# Designing a minibinder for an NYN domain-containing protein

Our target was an NYN domain-containing protein from Candidatus Nomurabacteria.

Target sequence: MSSSVDQIKSRIMPTNTIAYIDASNLKFGIEQSGWNLDYKSFRSWLRDKFGVSRVILFMGLIPDNSDLYNFLQSIGYAISFKPTITSKEGKTKGNVDGELILAIAKDFYENKLESAVLVAGDGDYHCIVEFLKEKNVPVKIVSPNRKYLSLLLKRTNVPIIILDEFIESLRQK

Starting binder: QSEIEREEQRLQRERRLEEFLRQVAEVMRLMRSNGPNPSGDRELMRALIAFAARRIRRFERAQ

Backbone model:
């Protein structure tokens, strides 16, 4: 087999696609559209649509919520916790965009990332999308909501999928 | 009592900050060692520095 055929094949059919999810952005975006996400259906949808091999949910650690975390893990999510909730006022402190961006960059440099799916609409992620483009890593955006999708993410010109278009298959029944 | 809980929270915040900064430093090292610095790398580096600065300011205010 020639190396050129193998090279073309790997560009067309990536074998290690990882989804990175900003959990608060996803929850907020779905709630703003007036529905609730079935996380089991969403996990299957990500596999079917993108062939993801790993799905990482980035969220702040909330004490006494282990049943939720165990459930999410049992249906196929890896969870990356931000160990930051030290205050009871912790509303706006739960931003995980730094941790998510670092995880993508680290996975890239450790040669674990062949293709990425970013589940977020926040413009703070444009920098990691542009980074992946310059590194020739395919990247797609799954926006939780059309209305709250940042112009910065649109301007990256990577494929964008809007979850509002899939409500019937992804909503809790 | 309450004083012990506050000190434990301070130590936990410090450990989290240290881990975040360590990860930032490692990614920035990898960027520098992997050749040229195209515009996407510069934007990501600037974003990481801004995230680090915000975390440091948040930590200092919580003291």
């Amino acid at each position: 087999m020639s190396s050129s055929v193998d090279q073309i094949k790997s560009r067309i059919m990536p074998t290690n696609t990882i989804a990175y999810i900003d959990a608060s952005n996803l929850k907020f975006g779905i709630e703003q559209s007036g529905w609730n996400l079935d996380y089991k259906s969403f996990r299957s949808w990500l596999r079917d649509k993108f062939g993801v091999s790993r799905v990482i949910l980035f969220m702040g650690l909330i004490p006494d919520n282990s049943d939720l975390y165990n459930f999410l893990q049992s249906i196929g999510y890896a969870i990356s916790f931000k160990p930051t909730i030290t205050s009871k006022e912790g509303k706006t402190k739960g931003n995980v965009d730094g941790e998510l961006i670092l995880a993508i960059a680290k996975d890239f440099y450790e040669n674990k990332l062949e293709s990425a799916v970013l589940v977020a609409g926040d413009g703070d992620y444009h920098c990691i999308v542009e980074f992946l483009k310059e590194k020739n890593v395919p990247v797609k955006i799954v926006s939780p909501n059309r209305k709250y999708l940042s112009l910065l993410l649109k301007r990256t010109n990577v494929p964008i999928i809007i979850l509002d278009e899939f409500i019937e298959s992804l909503r809790q029944k | 009592q309450s004083e012990i809980e506050r000190e434990e929270q301070r130590l936990q915040r410090e450990r989290r900050l240290e881990e975040f900064l360590r990860q930032v430093a490692e990614v920035m090292r990898l960027m520098r060692s992997n050749g040229p610095n195209p515009s996407g790398d510069r934007e990501l580096m600037r974003a990481l520095i801004a995230f680090a600065a915000r975390r440091i300011r948040r930590f200092e205010r919580a003291q």

Every structure and binding outcome here came from computation rather than experiment.

## R16N and R58Q

The first candidate combined R16N and R58Q. The binder's Arg16 rested against the target's Pro83, and its Arg58 lay near the target's Lys82. Predicted engagement improved over the starting design, and we kept both changes.

Asn16 still touched Pro83 and added a hydrogen bond to its backbone, while Gln58 made no lasting contact. The new bond or relief from repulsion with Lys82 may have helped, despite two lost hydrogen bonds to the target's Glu134.

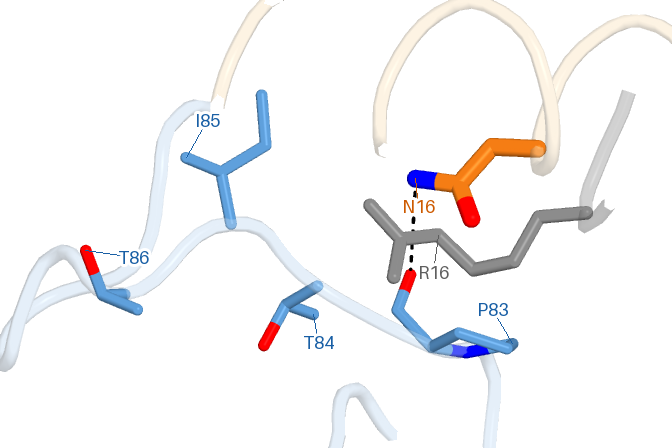
R16N beside the target's Pro83 to Thr86, with the old side chain gray, the new one orange and target residues blue. Throughout, dashed lines are the polar contacts of just the one model drawn; the discussion ignores those that don't recur across predictions.

## G40K

Next came G40K, where the binder's glycine grazed the target's Phe131 and Glu134. The model expected recognition to continue essentially unaltered, so the glycine stayed. Lys40 lay against the target's Glu130 and Glu134 but formed no salt bridge, which may explain the lack of benefit.

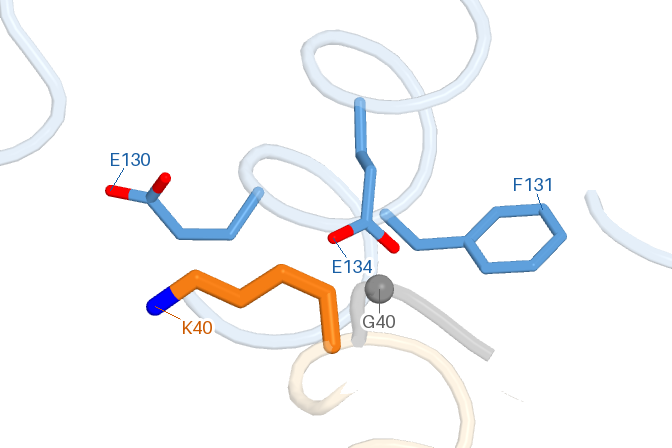
G40K with the target's Glu130, Phe131 and Glu134.

## R13K

R13K shortened a binder arginine that leaned on the target's Ile85. This was probably as good a binder as the best design so far, and we left it aside. Lys13 had no stable contact, suggesting that the arginine's packing had contributed little.

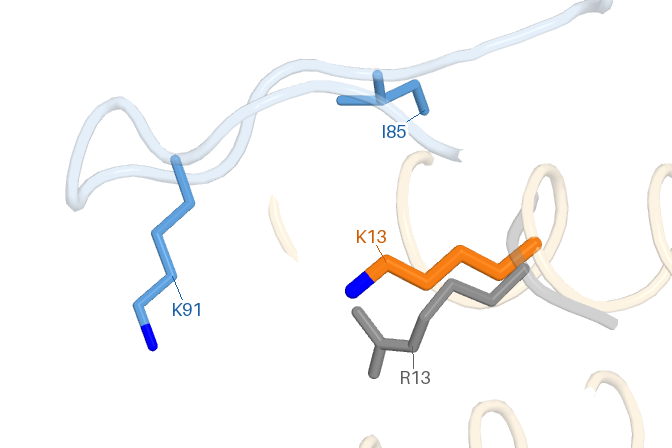
R13K near the target's Ile85 and Lys91.

## L44K

L44K replaced a leucine in the binder's second helix that packed against the target's Ile128 and Phe131. The candidate was predicted to bind far less avidly and was dropped. No reliable complex emerged. Presumably, pressing a charge into that hydrophobic patch cost too much lost hydration.

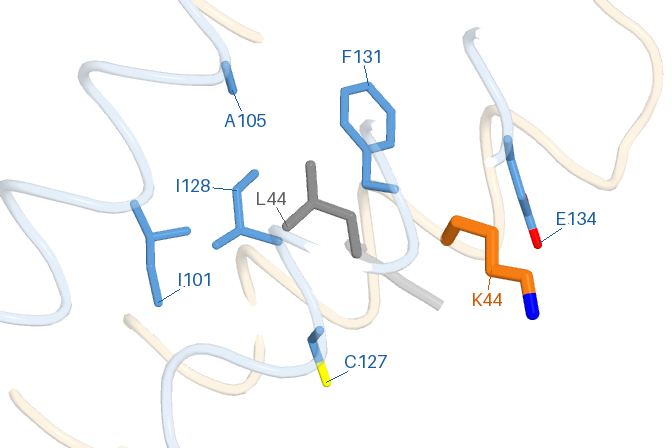
L44K among target residues including Ile128 and Phe131.

## V24A, V27F, S39A and A47L

Now consider V24A, V27F, S39A and A47L together. Both binder valines touched the target's Leu102, Ser39 brushed its Glu134, and Ala47 sat on its Cys127. Per the model, affinity fell sharply, and we discarded the set.

The binder could not be placed with confidence. Shrinking one packed side chain and enlarging two others may have spoiled the fit, but no single change could be blamed.

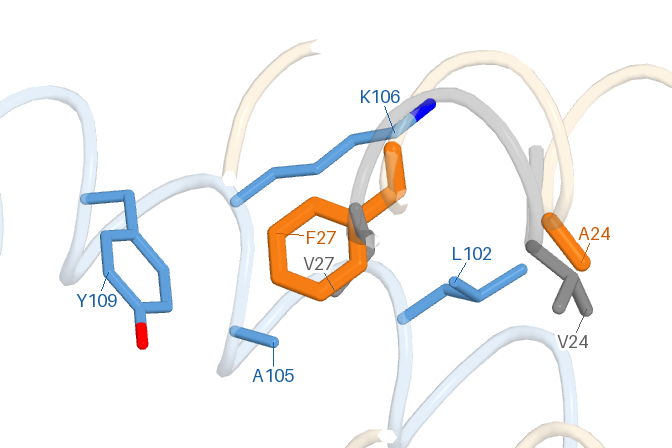
V27F and V24A near the target's Leu102, Ala105, Lys106 and Tyr109.

## L44T and R55I

L44T returned to the binder's leucine on the target's Ile128 and Phe131. R55I removed an arginine that lay near the target's Lys82, hydrogen-bonded to its Asn95 backbone and formed salt bridges with its Asp97 and Glu99. Predicted binding came out level with the best design so far, and neither was kept.

The binder shifted, with Thr44 hydrogen-bonding to the backbone of the target's Cys127 and Ile55 meeting its Ile85. In this pairing, position 44 apparently tolerated a small, uncharged side chain.

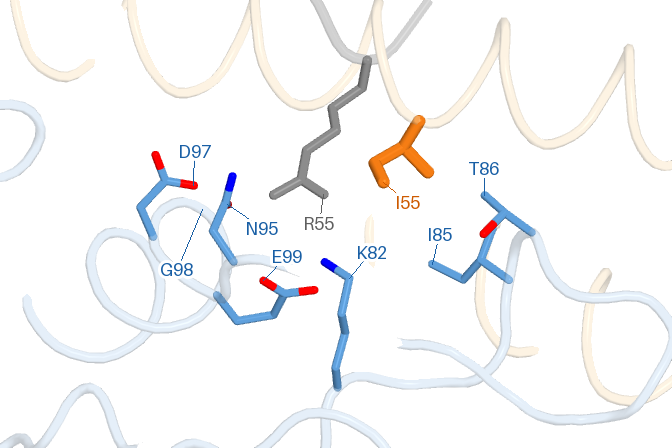
R55I with target residues including Lys82, Ile85, Asp97 and Glu99.

## P38G

P38G altered the loop between the binder's helices, where proline only skimmed the target's Glu134. Modelled engagement improved, and we carried the change forward.

Gly38 made just as little contact, but the binder's Gly40 regained a backbone hydrogen bond to Glu134, and its Glu26 formed a salt bridge with the target's Lys106. A more flexible loop probably let the neighbours settle.

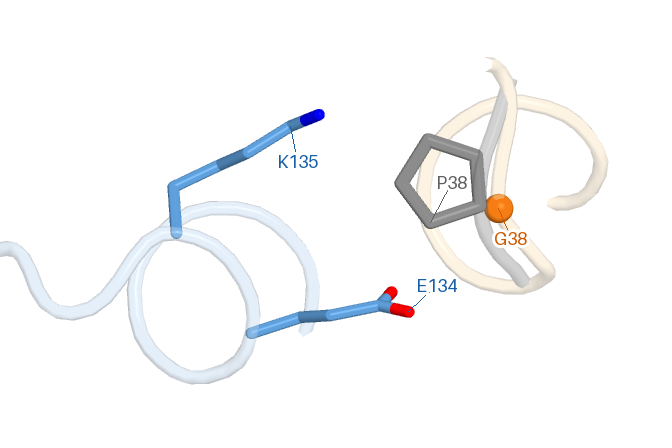
P38G beside the target's Glu134 and Lys135.

## R13N

With R13N we revisited the binder arginine resting on the target's Ile85. Recognition was predicted to improve, and the change joined the design.

Asn13 preserved that packing and hydrogen-bonded to the backbone of the target's Thr86, a residue the binder's Gln9 now also engaged. The short amide seemed to suit this target loop better than either arginine or lysine.

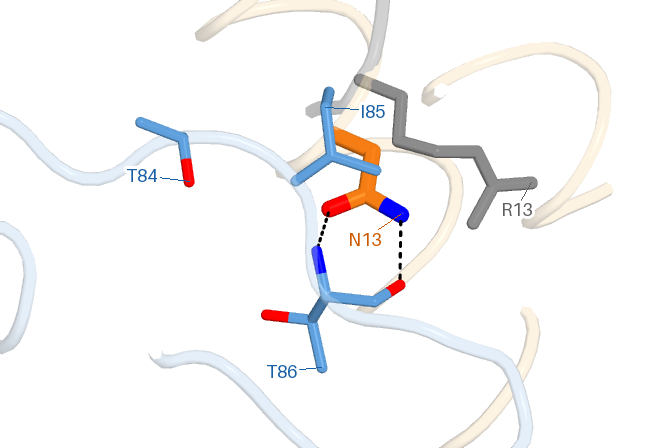
R13N with the target's Thr84, Ile85 and Thr86.

## F20H, L30W, G40E and L48M

This candidate carried F20H, L30W, G40E and L48M. The binder's Phe20 covered the target's Gly98, Glu99 and Leu102. Leu30 met the target's Tyr109, Gly40 bonded through its backbone to Glu134, and Leu48 touched Leu102. The result was probably a much weaker binder than the best design so far, and was rejected.

There was no trustworthy pose to inspect. Disturbed packing around Leu102 and an added acid near Glu134 were both plausible causes.

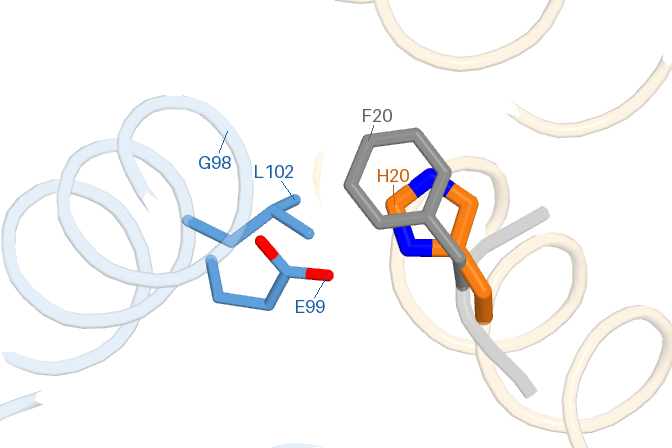
F20H near the target's Gly98, Glu99 and Leu102.

## Q9E and G38Y

Q9E changed a binder glutamine that packed and hydrogen-bonded with the target's Thr86, while G38Y replaced the loop glycine grazing its Glu134. The pair was expected to bind far less avidly, so we moved on without it.

Glu9 retained the packing but lost the bond, Tyr38 found no steady partner, and the binder's Asn13 left the target's Ile85. Reduced loop freedom may have mattered, though the effects could not be separated.

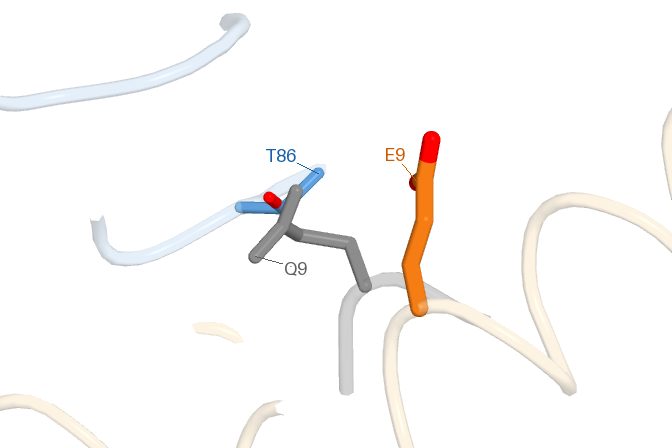
Q9E beside the target's Thr86.

## R55H and F59I

Next were R55H and F59I. The binder's Arg55 now touched the target's Thr84 and Ile85, bonded to its Asn95 backbone and paired with its Glu99. Phe59 also lay on Ile85. Computed affinity dropped steeply, and both changes were discarded.

His55 only brushed the target's Lys82 and Glu99, Ile59 lost contact, and the binder's Gln9 and Asn13 gave up contacts with the target loop. Losing so much there without replacement probably explained the decline.

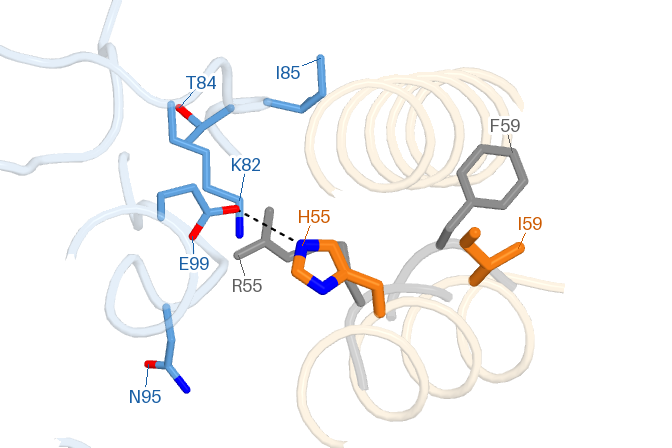
R55H and F59I near the target's Lys82, Thr84, Ile85, Asn95 and Glu99.

## Q9N, G35S, E43L and R55E

Here we combined Q9N, G35S, E43L and R55E. The binder's Gln9 bonded to the target's Thr86, Gly35 had no regular partner, and Glu43 skimmed the target's Cys127. Arg55 held the contacts just described. Predicted binding showed a gain, and all four went forward.

Leu43 packed against the target's Cys127 and Glu130, and Glu55 formed a salt bridge with its Lys82, despite sitting near its Glu99. Asn9 kept only the packing on Thr86, and Ser35 remained uninvolved. The new packing and charge pair were plausible contributors, but neither was tested alone.

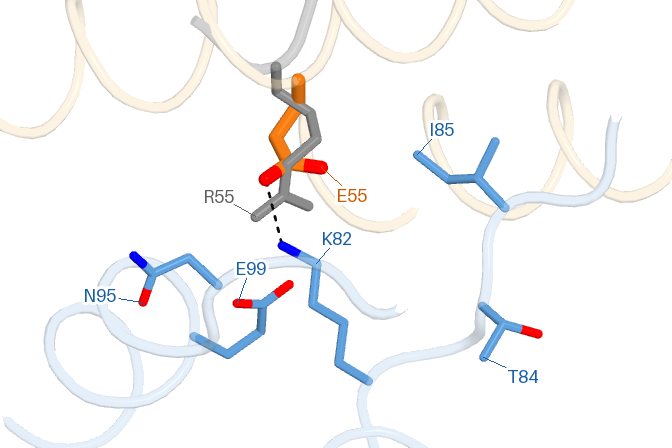
R55E with the target's Lys82, Thr84, Ile85, Asn95 and Glu99.

## M31L and S39P

M31L changed a binder methionine on the target's Tyr109, and S39P a serine whose backbone and side chain hydrogen-bonded to its Glu134. Modelled engagement was comparable to the best design so far, and we kept neither. Leu31 switched to the target's Phe131, perhaps an even trade, while Pro39, unable to donate hydrogen bonds, merely brushed Glu134.

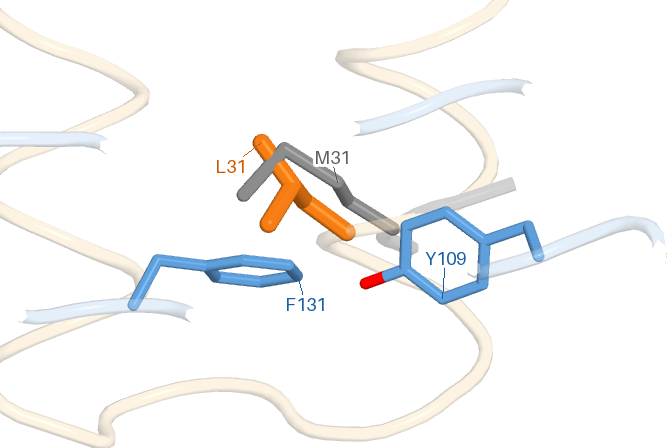
M31L with the target's Tyr109 and Phe131.

## S33E and D41S

We then paired S33E with D41S. The binder's Ser33 had no stable contact. Its Asp41 formed a salt bridge with the target's Lys135 and a backbone bond to the like-charged Glu134. Recognition was expected to stay about the same, so the design stood.

Glu33 also went unpartnered. Ser41 exchanged the salt bridge and the repulsion for a side-chain hydrogen bond to Glu134, effects that may have cancelled.

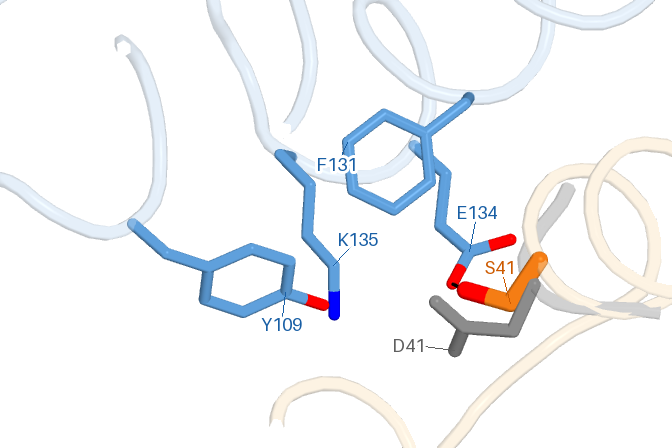
D41S near the target's Tyr109, Phe131, Glu134 and Lys135.

## L30Y, L48W, R54H and A62L

Now take L30Y, L48W, R54H and A62L. The binder's Leu30 and Leu48 packed on the target's Tyr109 and Leu102, respectively. Arg54 paired with the target's Asp97 near Lys82, and Ala62 grazed its loop at Ile85 to Ser87. This was probably a far weaker binder, and we rejected it.

Tyr30 added a hydrogen bond to the target's Glu110, and Trp48 reached its Ile101 and Ala105 too. However, His54 and Leu62 lost contact, and the binder's Asn13 and Asp41 lost hydrogen bonds. The bulkier residues may have gained local contact at the expense of overall fit.

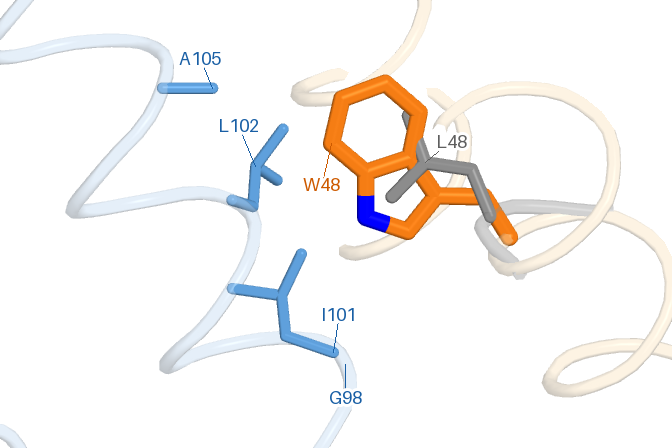
L48W with the target's Gly98, Ile101, Leu102 and Ala105.

## M31L and F51K

M31L, at the binder's contact with the target's Tyr109, returned alongside F51K. The binder's Phe51 lay across the target's Asp97, Gly98 and Ile101. The candidate was predicted to bind about as well as the best design so far and was not adopted.

Leu31 again moved to the target's Phe131. Lys51 gave up Ile101 but formed salt bridges with the target's Asp97 and Asp124, possibly compensating.

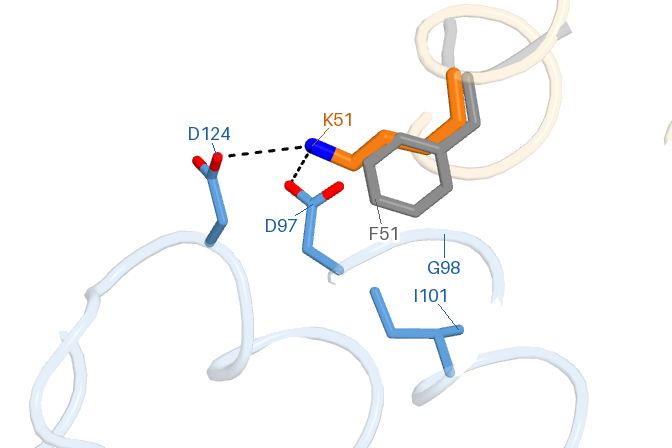
F51K, from the paired change, with the target's Asp97, Gly98, Ile101 and Asp124.

## F51K

F51K alone removed the same binder ring from the target's Asp97, Gly98 and Ile101. Per the model, affinity hardly changed, so phenylalanine stayed. Both salt bridges reappeared, supporting the idea that charge pairing could replace some packing here.

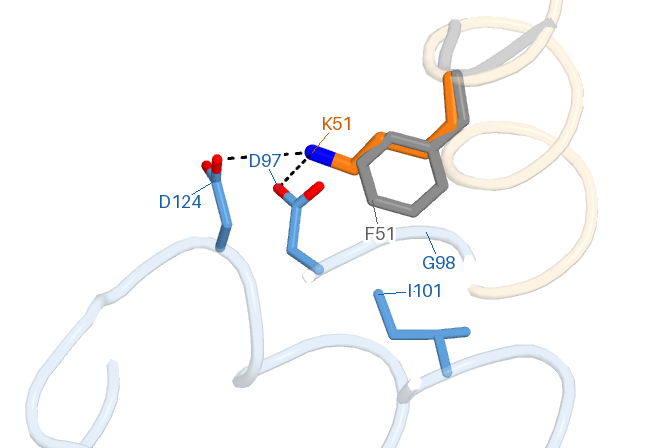
F51K alone with the target's Asp97, Gly98, Ile101 and Asp124.

## S39P

S39P alone removed the binder serine that hydrogen-bonded to the target's Glu134. The prediction was parity, and we retained serine. Pro39 hardly touched Glu134, so those bonds appeared dispensable.

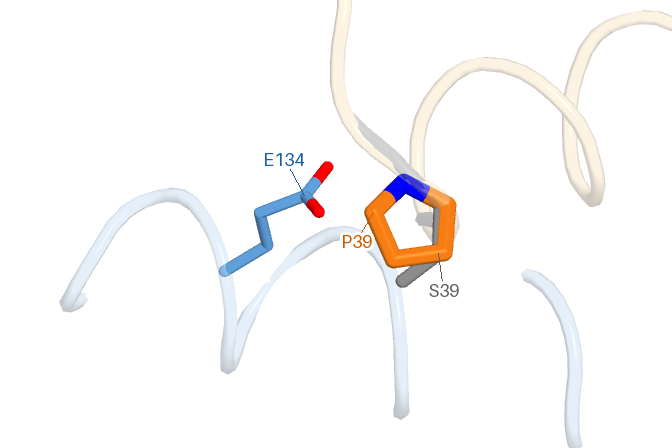
S39P beside the target's Glu134.

## N34L, F51Y, R54G and Q58V

This candidate combined N34L, F51Y, R54G and Q58V. The binder's Asn34 touched the target's Tyr109, Phe51 covered its Asp97, Gly98 and Ile101, Arg54 paired with Asp97, and Gln58 skimmed Ile85. Predicted engagement was greatly reduced, and the set was dropped.

Leu34 and Tyr51 preserved their packing, Tyr51 added a hydrogen bond to Asp97, and Val58 settled on Ile85. Gly54 lost the salt bridge and may also have destabilized the helix, although its role was not isolated.

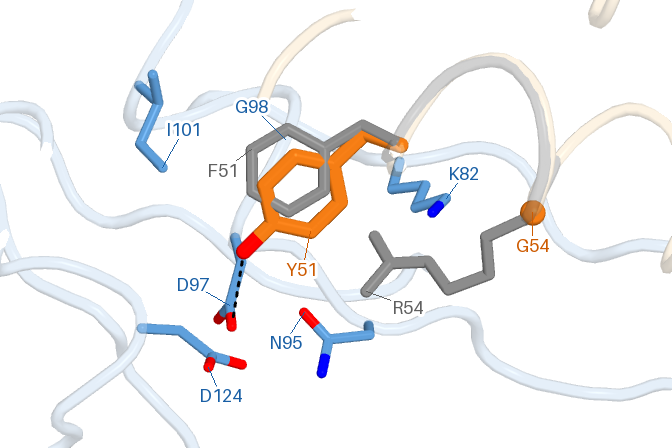
F51Y and R54G near target residues including Lys82, Asp97, Ile101 and Asp124.

## The resulting design

The best design overall carried Q9N, R13N, R16N, G35S, P38G, E43L, R55E and R58Q. It was predicted to bind far better than the start, with a confidently modelled interface.

Final binder: QSEIEREENRLQNERNLEEFLRQVAEVMRLMRSNSPNGSGDRLLMRALIAFAAREIRQFERAQ

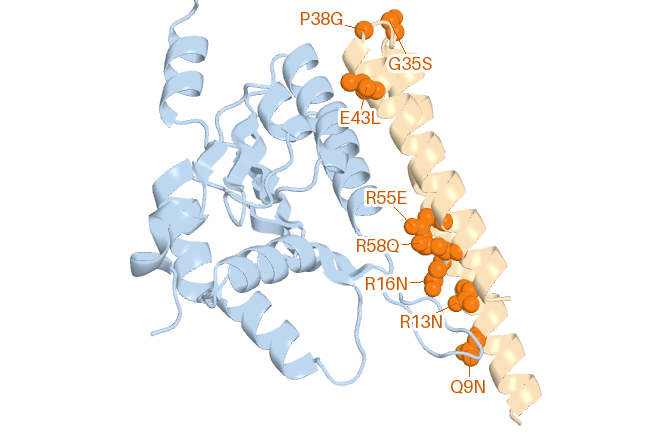
The whole final complex, with the target pale blue, the binder pale orange and changed side chains as orange spheres.

## What this target wants

The predictions favored a hydrophobic centre: the binder's Phe20, Val24, Val27 and Leu48 around the target's Leu102, Leu30 and Met31 on its Tyr109, and Leu43, Leu44 and Ala47 along its Cys127 to Phe131. Lysine at binder position 44 was strongly disfavored. Enlarging residues at 27, 30, 47 or 48 also fared poorly, though only in combinations.

Around that centre, the predictions favored short amides at binder positions 13 and 16, facing the target's Pro83 to Thr86 loop, and flexible glycine at 38. Near the target's Lys82, they favored neutral Gln58 and acidic Glu55, each introduced with other changes. Binder position 51 accepted phenylalanine or lysine, and 39 serine or proline. Arg54, paired with the target's Asp97, seemed worth preserving, since both candidates that replaced it, among other changes, were predicted to bind much more weakly.